A loop proline sits in the middle of this binding site, with every CDR of the starting antibody's heavy chain resting against it. It belongs to our target, an AprI/Inh family metalloprotease inhibitor from Pseudomonadota.

Target sequence: MASSLVLPSAGSLAGQWVITDKGVSCRVRLETQEMSSANGYALTLLTPCPEQLLPASSVAWRPAPDGIELLAHDGSSTVFFSREGNHYRSDIWNDTGKILKRKAG

Starting antibody Fv: VH: QVQLQQSGPRLVRPSQTLSLTCAISGDSITASDVTWSWIRQSPSRGLEWLGRTYYNDRFWNDYAVSVKSRITVNPDTSRNQFTLQLNSVTPEDTALYYCARAVYLDGISFFDYWGQGTLVTVSS VL: QSALTQPASVSGSPGQSITISCTGTSSDIGGSNSVTWYQQHPDKAPKVLLYYVNRRPSGVSSRFSGSKSGNTASLTISGLQAEDQADYHCSSSTSNSQAVFGGGTKLTVL

HC and LC mark the binder's heavy and light chains, each numbered sequentially. At the outset, HC T35, R52, Y54 and Y104 surround that proline, target P65, while the LC lies against target F80, S82 and W93. Nothing here is measured: the structures are predictions, and each mutation's effect is inferred from how a model rates the interface. Each design is made from the best so far, the incumbent, and compared with it.

## Design 1: HC N56M

HC N56M is disfavored by the calculation. The asparagine hydrogen-bonds to the backbone of target P8, whereas methionine lies against target P8, P63, A64 and P65. The pose shifts, and although HC R58 gains a salt bridge to target E34, HC Y54 loses its hydrogen bond to target R62. The new contacts apparently do not repay the disruption.

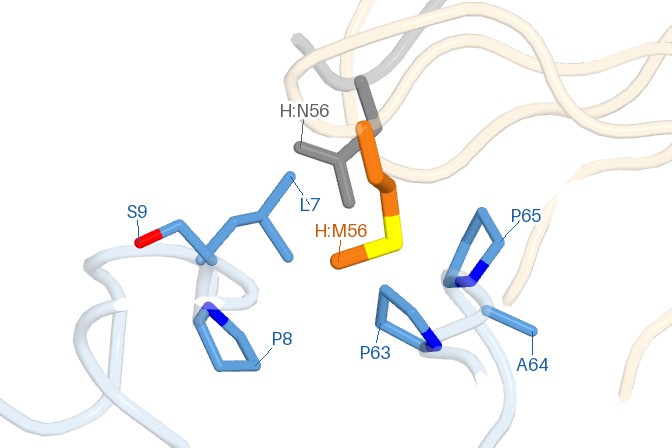
HC N56M near target P8, P63 and P65, with the old side chain gray, the new one orange and target residues blue. The close-ups each come from a single predicted structure, whose polar contacts are dashed; the description keeps to bonds found in a majority of the models.

## Design 2: HC Y104G, LC S32Y

With HC Y104G and LC S32Y, the Fv is far less likely to bind, by the model. Glycine removes a ring from beside target P65, and tyrosine adds bulk where a small serine meets target W93. No reliable pose emerges, so either could be responsible.

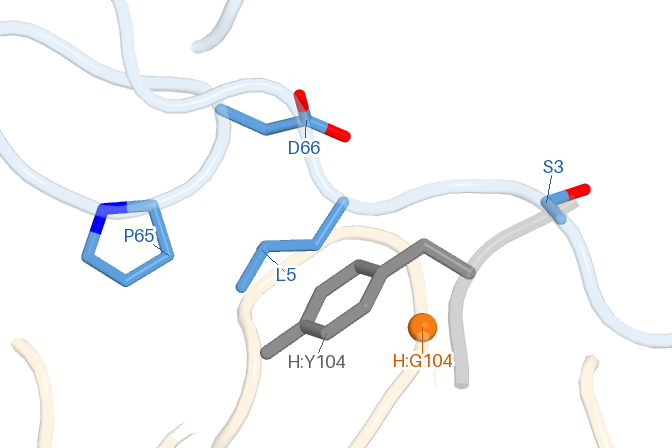
HC Y104G beside target P65 and D66.

## Design 3: HC R58Y, HC V103E

The calculation strongly disfavors HC R58Y with HC V103E. In the incumbent, the arginine hydrogen-bonds to target N39 and the valine has no stable target partner. The model cannot place the variant with confidence, leaving the cause open.

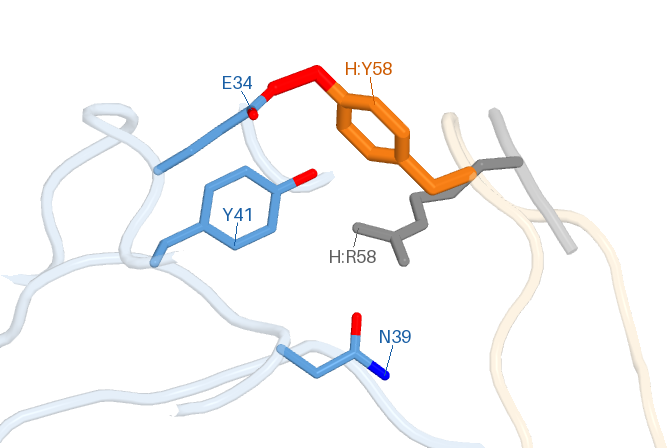
HC R58Y with target E34, N39 and Y41.

## Design 4: HC D33P, HC D57K

HC D33P plus HC D57K is expected to reduce affinity greatly. The original aspartates graze target L5 and rest on target S9, respectively. Proline restricts the backbone and lysine reverses a charge, but without a trustworthy pose we cannot say which matters.

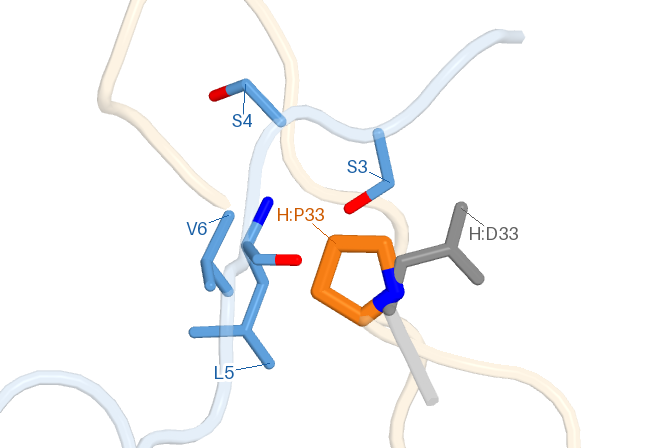
HC D33P laid onto the earlier pose, near target S4, L5 and V6.

## Design 5: HC D33I, HC Y54D

Combining HC D33I and HC Y54D makes binding much less likely, by the model. HC D33 has little contact to lose, but HC Y54 lies against target L7 and P65 and hydrogen-bonds to target R62 and the P63 backbone. A short acid is probably a poor substitute for that ring, though the mutations are not separated and the new pose is uncertain.

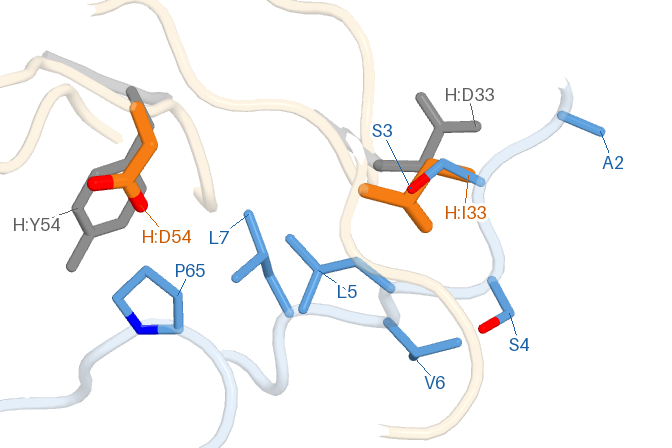
HC D33I and Y54D laid onto the earlier pose, with target L5, L7 and P65.

## Design 6: HC D112Y

HC D112Y is expected to reduce affinity. Neither residue keeps contact with the target, so the effect is presumably indirect. Among the changes elsewhere, HC Y104 loses its backbone hydrogen bond to target S4, and LC S97 trades packing against target F80 for a hydrogen bond to the target P65 backbone.

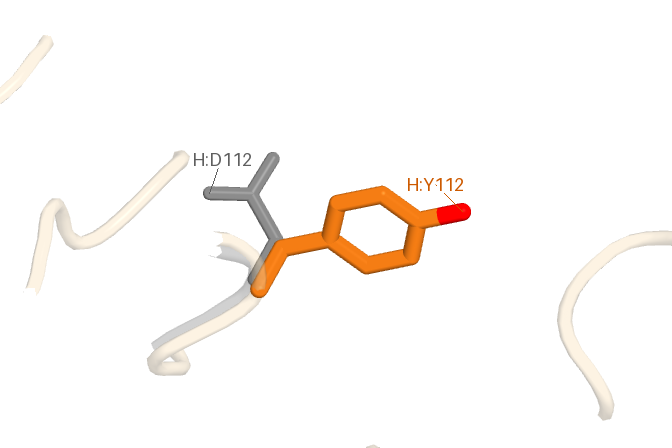
HC D112Y, with the old binder laid onto the new pose and no target residue close enough to draw.

## Design 7: HC D57L, LC N96M

Together, HC D57L and LC N96M are heavily disfavored by the calculation. Polar residues resting on target S9 and F80, respectively, become hydrophobic. Methionine often suits an aromatic neighbor, but there is no dependable pose here to explain the result.

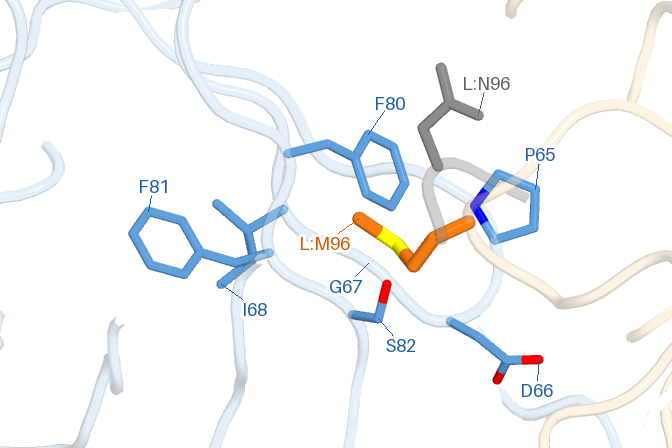
LC N96M laid onto the earlier pose, near target D66, F80 and S82.

## Design 8: HC D33H, LC D28W

A design carrying HC D33H and LC D28W is less likely to bind, by the model. Histidine reaches target S4, while the tryptophan, like the aspartate it replaces, finds no lasting partner. Despite some gains elsewhere, HC Y54 lets go of target L7 and R62, which may contribute to the decline.

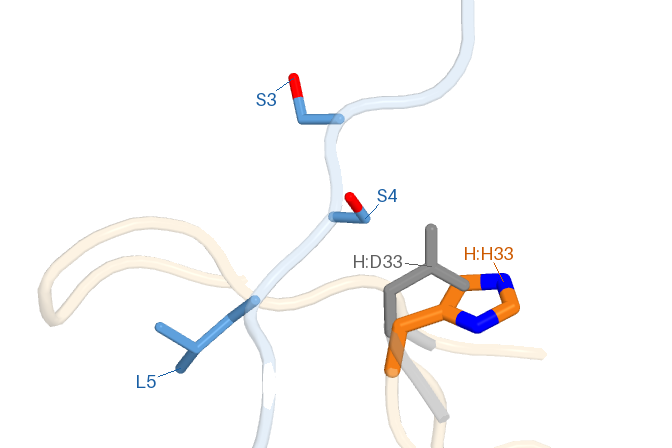
HC D33H beside target S3, S4 and L5.

## Design 9: HC Y54L, LC P57L

The calculation disfavors HC Y54L paired with LC P57L. HC L54 preserves the packing against target L7 and P65 but cannot make tyrosine's hydrogen bonds to target R62 and P63. LC L57 settles against target M1, which the proline only brushes. The pattern suggests that hydrophobic bulk alone is not enough at HC 54, although the LC mutation may share the blame.

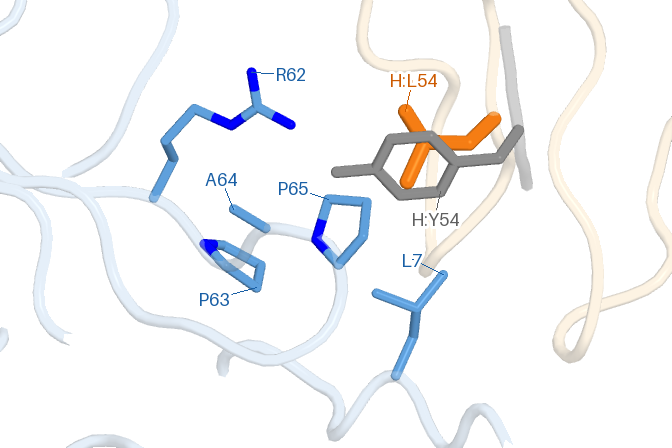
HC Y54L among target L7, R62, P63 and P65.

## Design 10: HC V103W

Reduced affinity is expected from HC V103W. Neither side chain holds on to the target. HC Y104 next door loses its backbone bond to target S4, and HC W60 gains contact with target G40, but these changes offer no clear explanation.

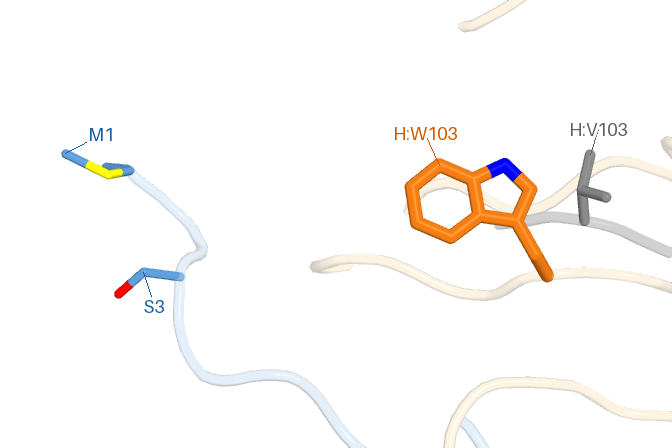
HC V103W with target M1 and S3.

## Design 11: HC D33N, HC Y104H

With HC D33N and HC Y104H, the Fv is more likely to bind, by the model. Where aspartate only grazes target L5, asparagine meets target V6 and hydrogen-bonds to the L7 backbone. Histidine gives up the bond to target S4, stays against P65 and adds contact with D66.

An amide can donate hydrogen bonds that a carboxylate cannot, and a polar ring plausibly suits a proline beside an acid. Neither mutation can be credited alone, and both pass into the new incumbent.

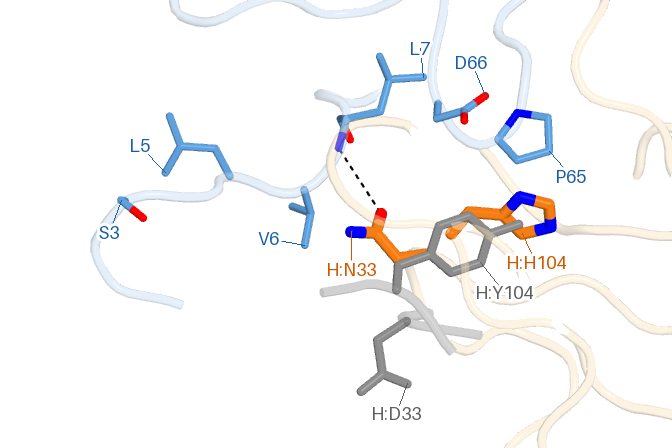
HC Y104H and D33N with target V6, L7, P65 and D66.

## Design 12: HC N33S, LC G31A

HC N33S plus LC G31A is expected to leave affinity about unchanged, so the incumbent stays. LC A31 keeps glycine's hydrogen bond to target W93, which uses the backbone. HC S33 only skims target S4, L5 and V6 and loses the bond to L7, suggesting that this bond is dispensable.

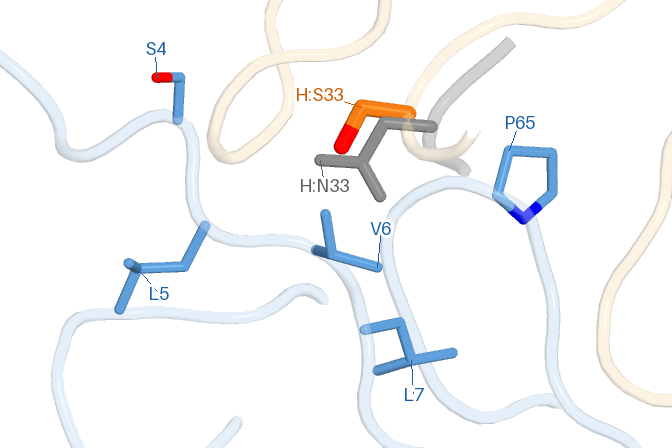
HC N33S near target S4, L5, V6 and L7.

## Design 13: HC S32M, LC N96D

Together, HC S32M and LC N96D are disfavored by the calculation. HC 32 remains at the fringe of the interface, while its neighbor HC N33 loses the bond to target L7. LC 96 loses its contact with target F80. Since design 12 tolerates the first loss, the second is the likelier cost, perhaps compounded by placing an acid near target E69.

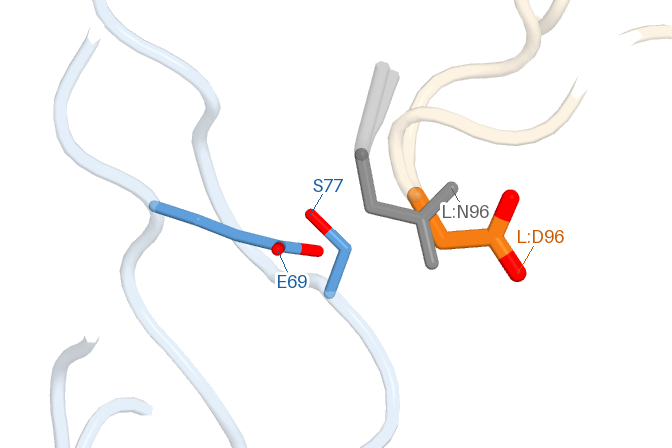
LC N96D near target E69 and S77, with the old binder laid onto the new pose.

## Design 14: HC D106G

HC D106G is expected to enhance affinity and joins the incumbent. The aspartate hydrogen-bonds to target S4, whereas the glycine backbone bonds to target D66 and W93. The pose shifts: HC I108 comes against target W93, the HC N61 backbone bonds to target N39, and HC N33 leaves target V6 and L7.

Glycine probably lets CDR-H3 approach target D66 by removing both bulk and a repelling negative charge. The predicted gain comes even though HC R52 leaves target P65 and now sits near another positive charge, target R62.

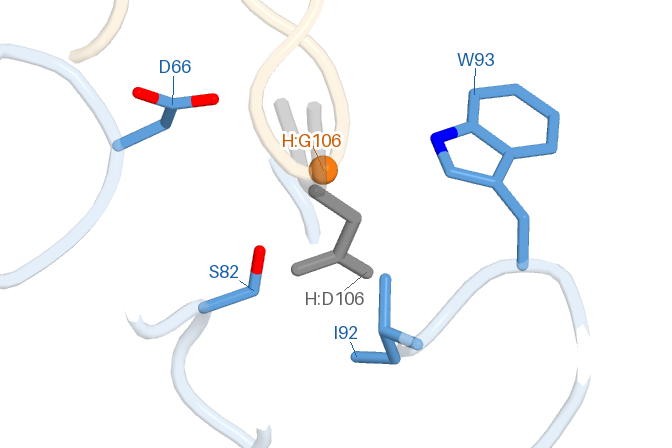
HC D106G near target D66 and W93, with the old binder laid onto the new pose.

## Design 15: HC T35A, HC N56G

The calculation favors HC T35A with HC N56G, and both are carried forward. Alanine gives up threonine's contact with target P65, and glycine retains only a trace of asparagine's contact with target P63. Hydrogen bonds appear elsewhere, joining HC N33 to target R83, HC Y54 to target R62 and HC D57 to target Y41. Smaller residues may let their neighbors seat better, though we cannot divide the benefit between the mutations.

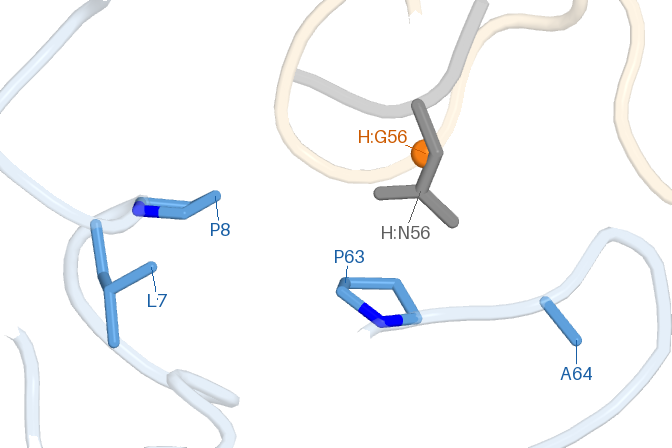
HC N56G beside target P8, P63 and A64.

## Design 16: HC V34L

HC V34L leaves the Fv about as likely to bind, by the model, and is not kept. Valine and leucine both just brush target P65, so this conservative swap changes little locally. LC N96 loses its contacts with target S77 at no evident cost.

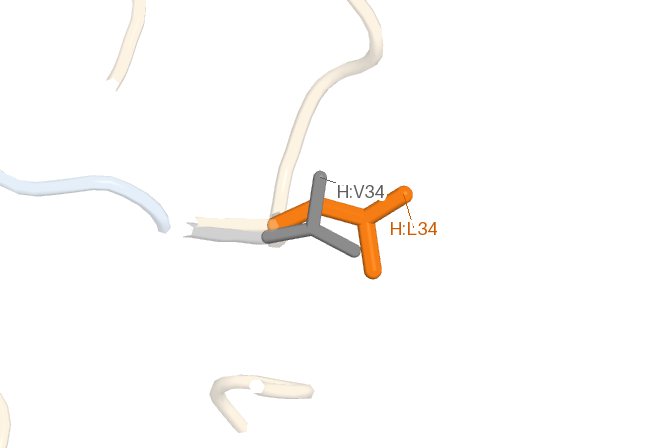
HC V34L, with no target residue near enough to draw.

## Design 17: HC Y54G, LC S95I

HC Y54G combined with LC S95I is expected to reduce affinity sharply. Glycine removes the side chain that covers target A64 and P65 and bonds to target R62 and P63. Isoleucine replaces a serine that bonds to target D66 and rests on F80. Either loss could matter, but the model finds no convincing pose to inspect.

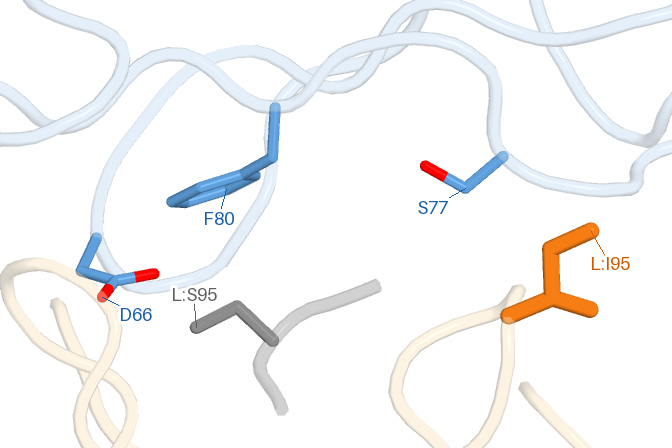
LC S95I laid onto the earlier pose, with target D66, S77 and F80.

## What the target asks of a binder

The best overall is design 15, carrying HC D33N, T35A, N56G, Y104H and D106G with an unchanged LC. The calculation favors it far above the start and predicts its interface with confidence.

Final sequence: VH: QVQLQQSGPRLVRPSQTLSLTCAISGDSITASNVAWSWIRQSPSRGLEWLGRTYYGDRFWNDYAVSVKSRITVNPDTSRNQFTLQLNSVTPEDTALYYCARAVHLGGISFFDYWGQGTLVTVSS VL: QSALTQPASVSGSPGQSITISCTGTSSDIGGSNSVTWYQQHPDKAPKVLLYYVNRRPSGVSSRFSGSKSGNTASLTISGLQAEDQADYHCSSSTSNSQAVFGGGTKLTVL

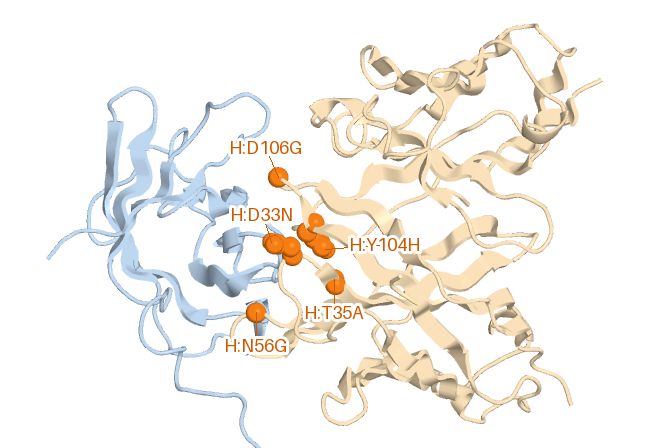
The whole final complex, with the target pale blue, the binder pale orange and side chains that differ from the start as orange spheres.

The predictions favor a binder centered on the target stretch from R62 to D66. On one side, they prefer tyrosine at HC 54, with a ring for packing and a hydroxyl for hydrogen bonding. Every replacement tried there is disfavored, though always alongside another mutation. Nearby, aromatic HC W60 spreads over target Y41, R62 and P63, while basic HC R58 and acidic HC D62 form salt bridges with target E34 and R62, respectively.

On the other side, the favored design turns the backbone of HC 105 to 107 toward target D66, with glycine at HC 106 the only gain traced to a single mutation. A polar ring at HC 104 covers target P65 and D66, and hydrophobic HC L105 and I108 join LC Y52 and R55 around target W93. Small polar LC S95 and N96 serve target D66 and S77.

The predictions also favor small residues at HC 35 and 56, taken as a pair, and accept asparagine or serine at HC 33 in the pose where they are compared. They argue against an acid at HC 106, methionine at HC 56, and large aromatics at HC 103 or 112, where the extra bulk finds no steady partner on the target.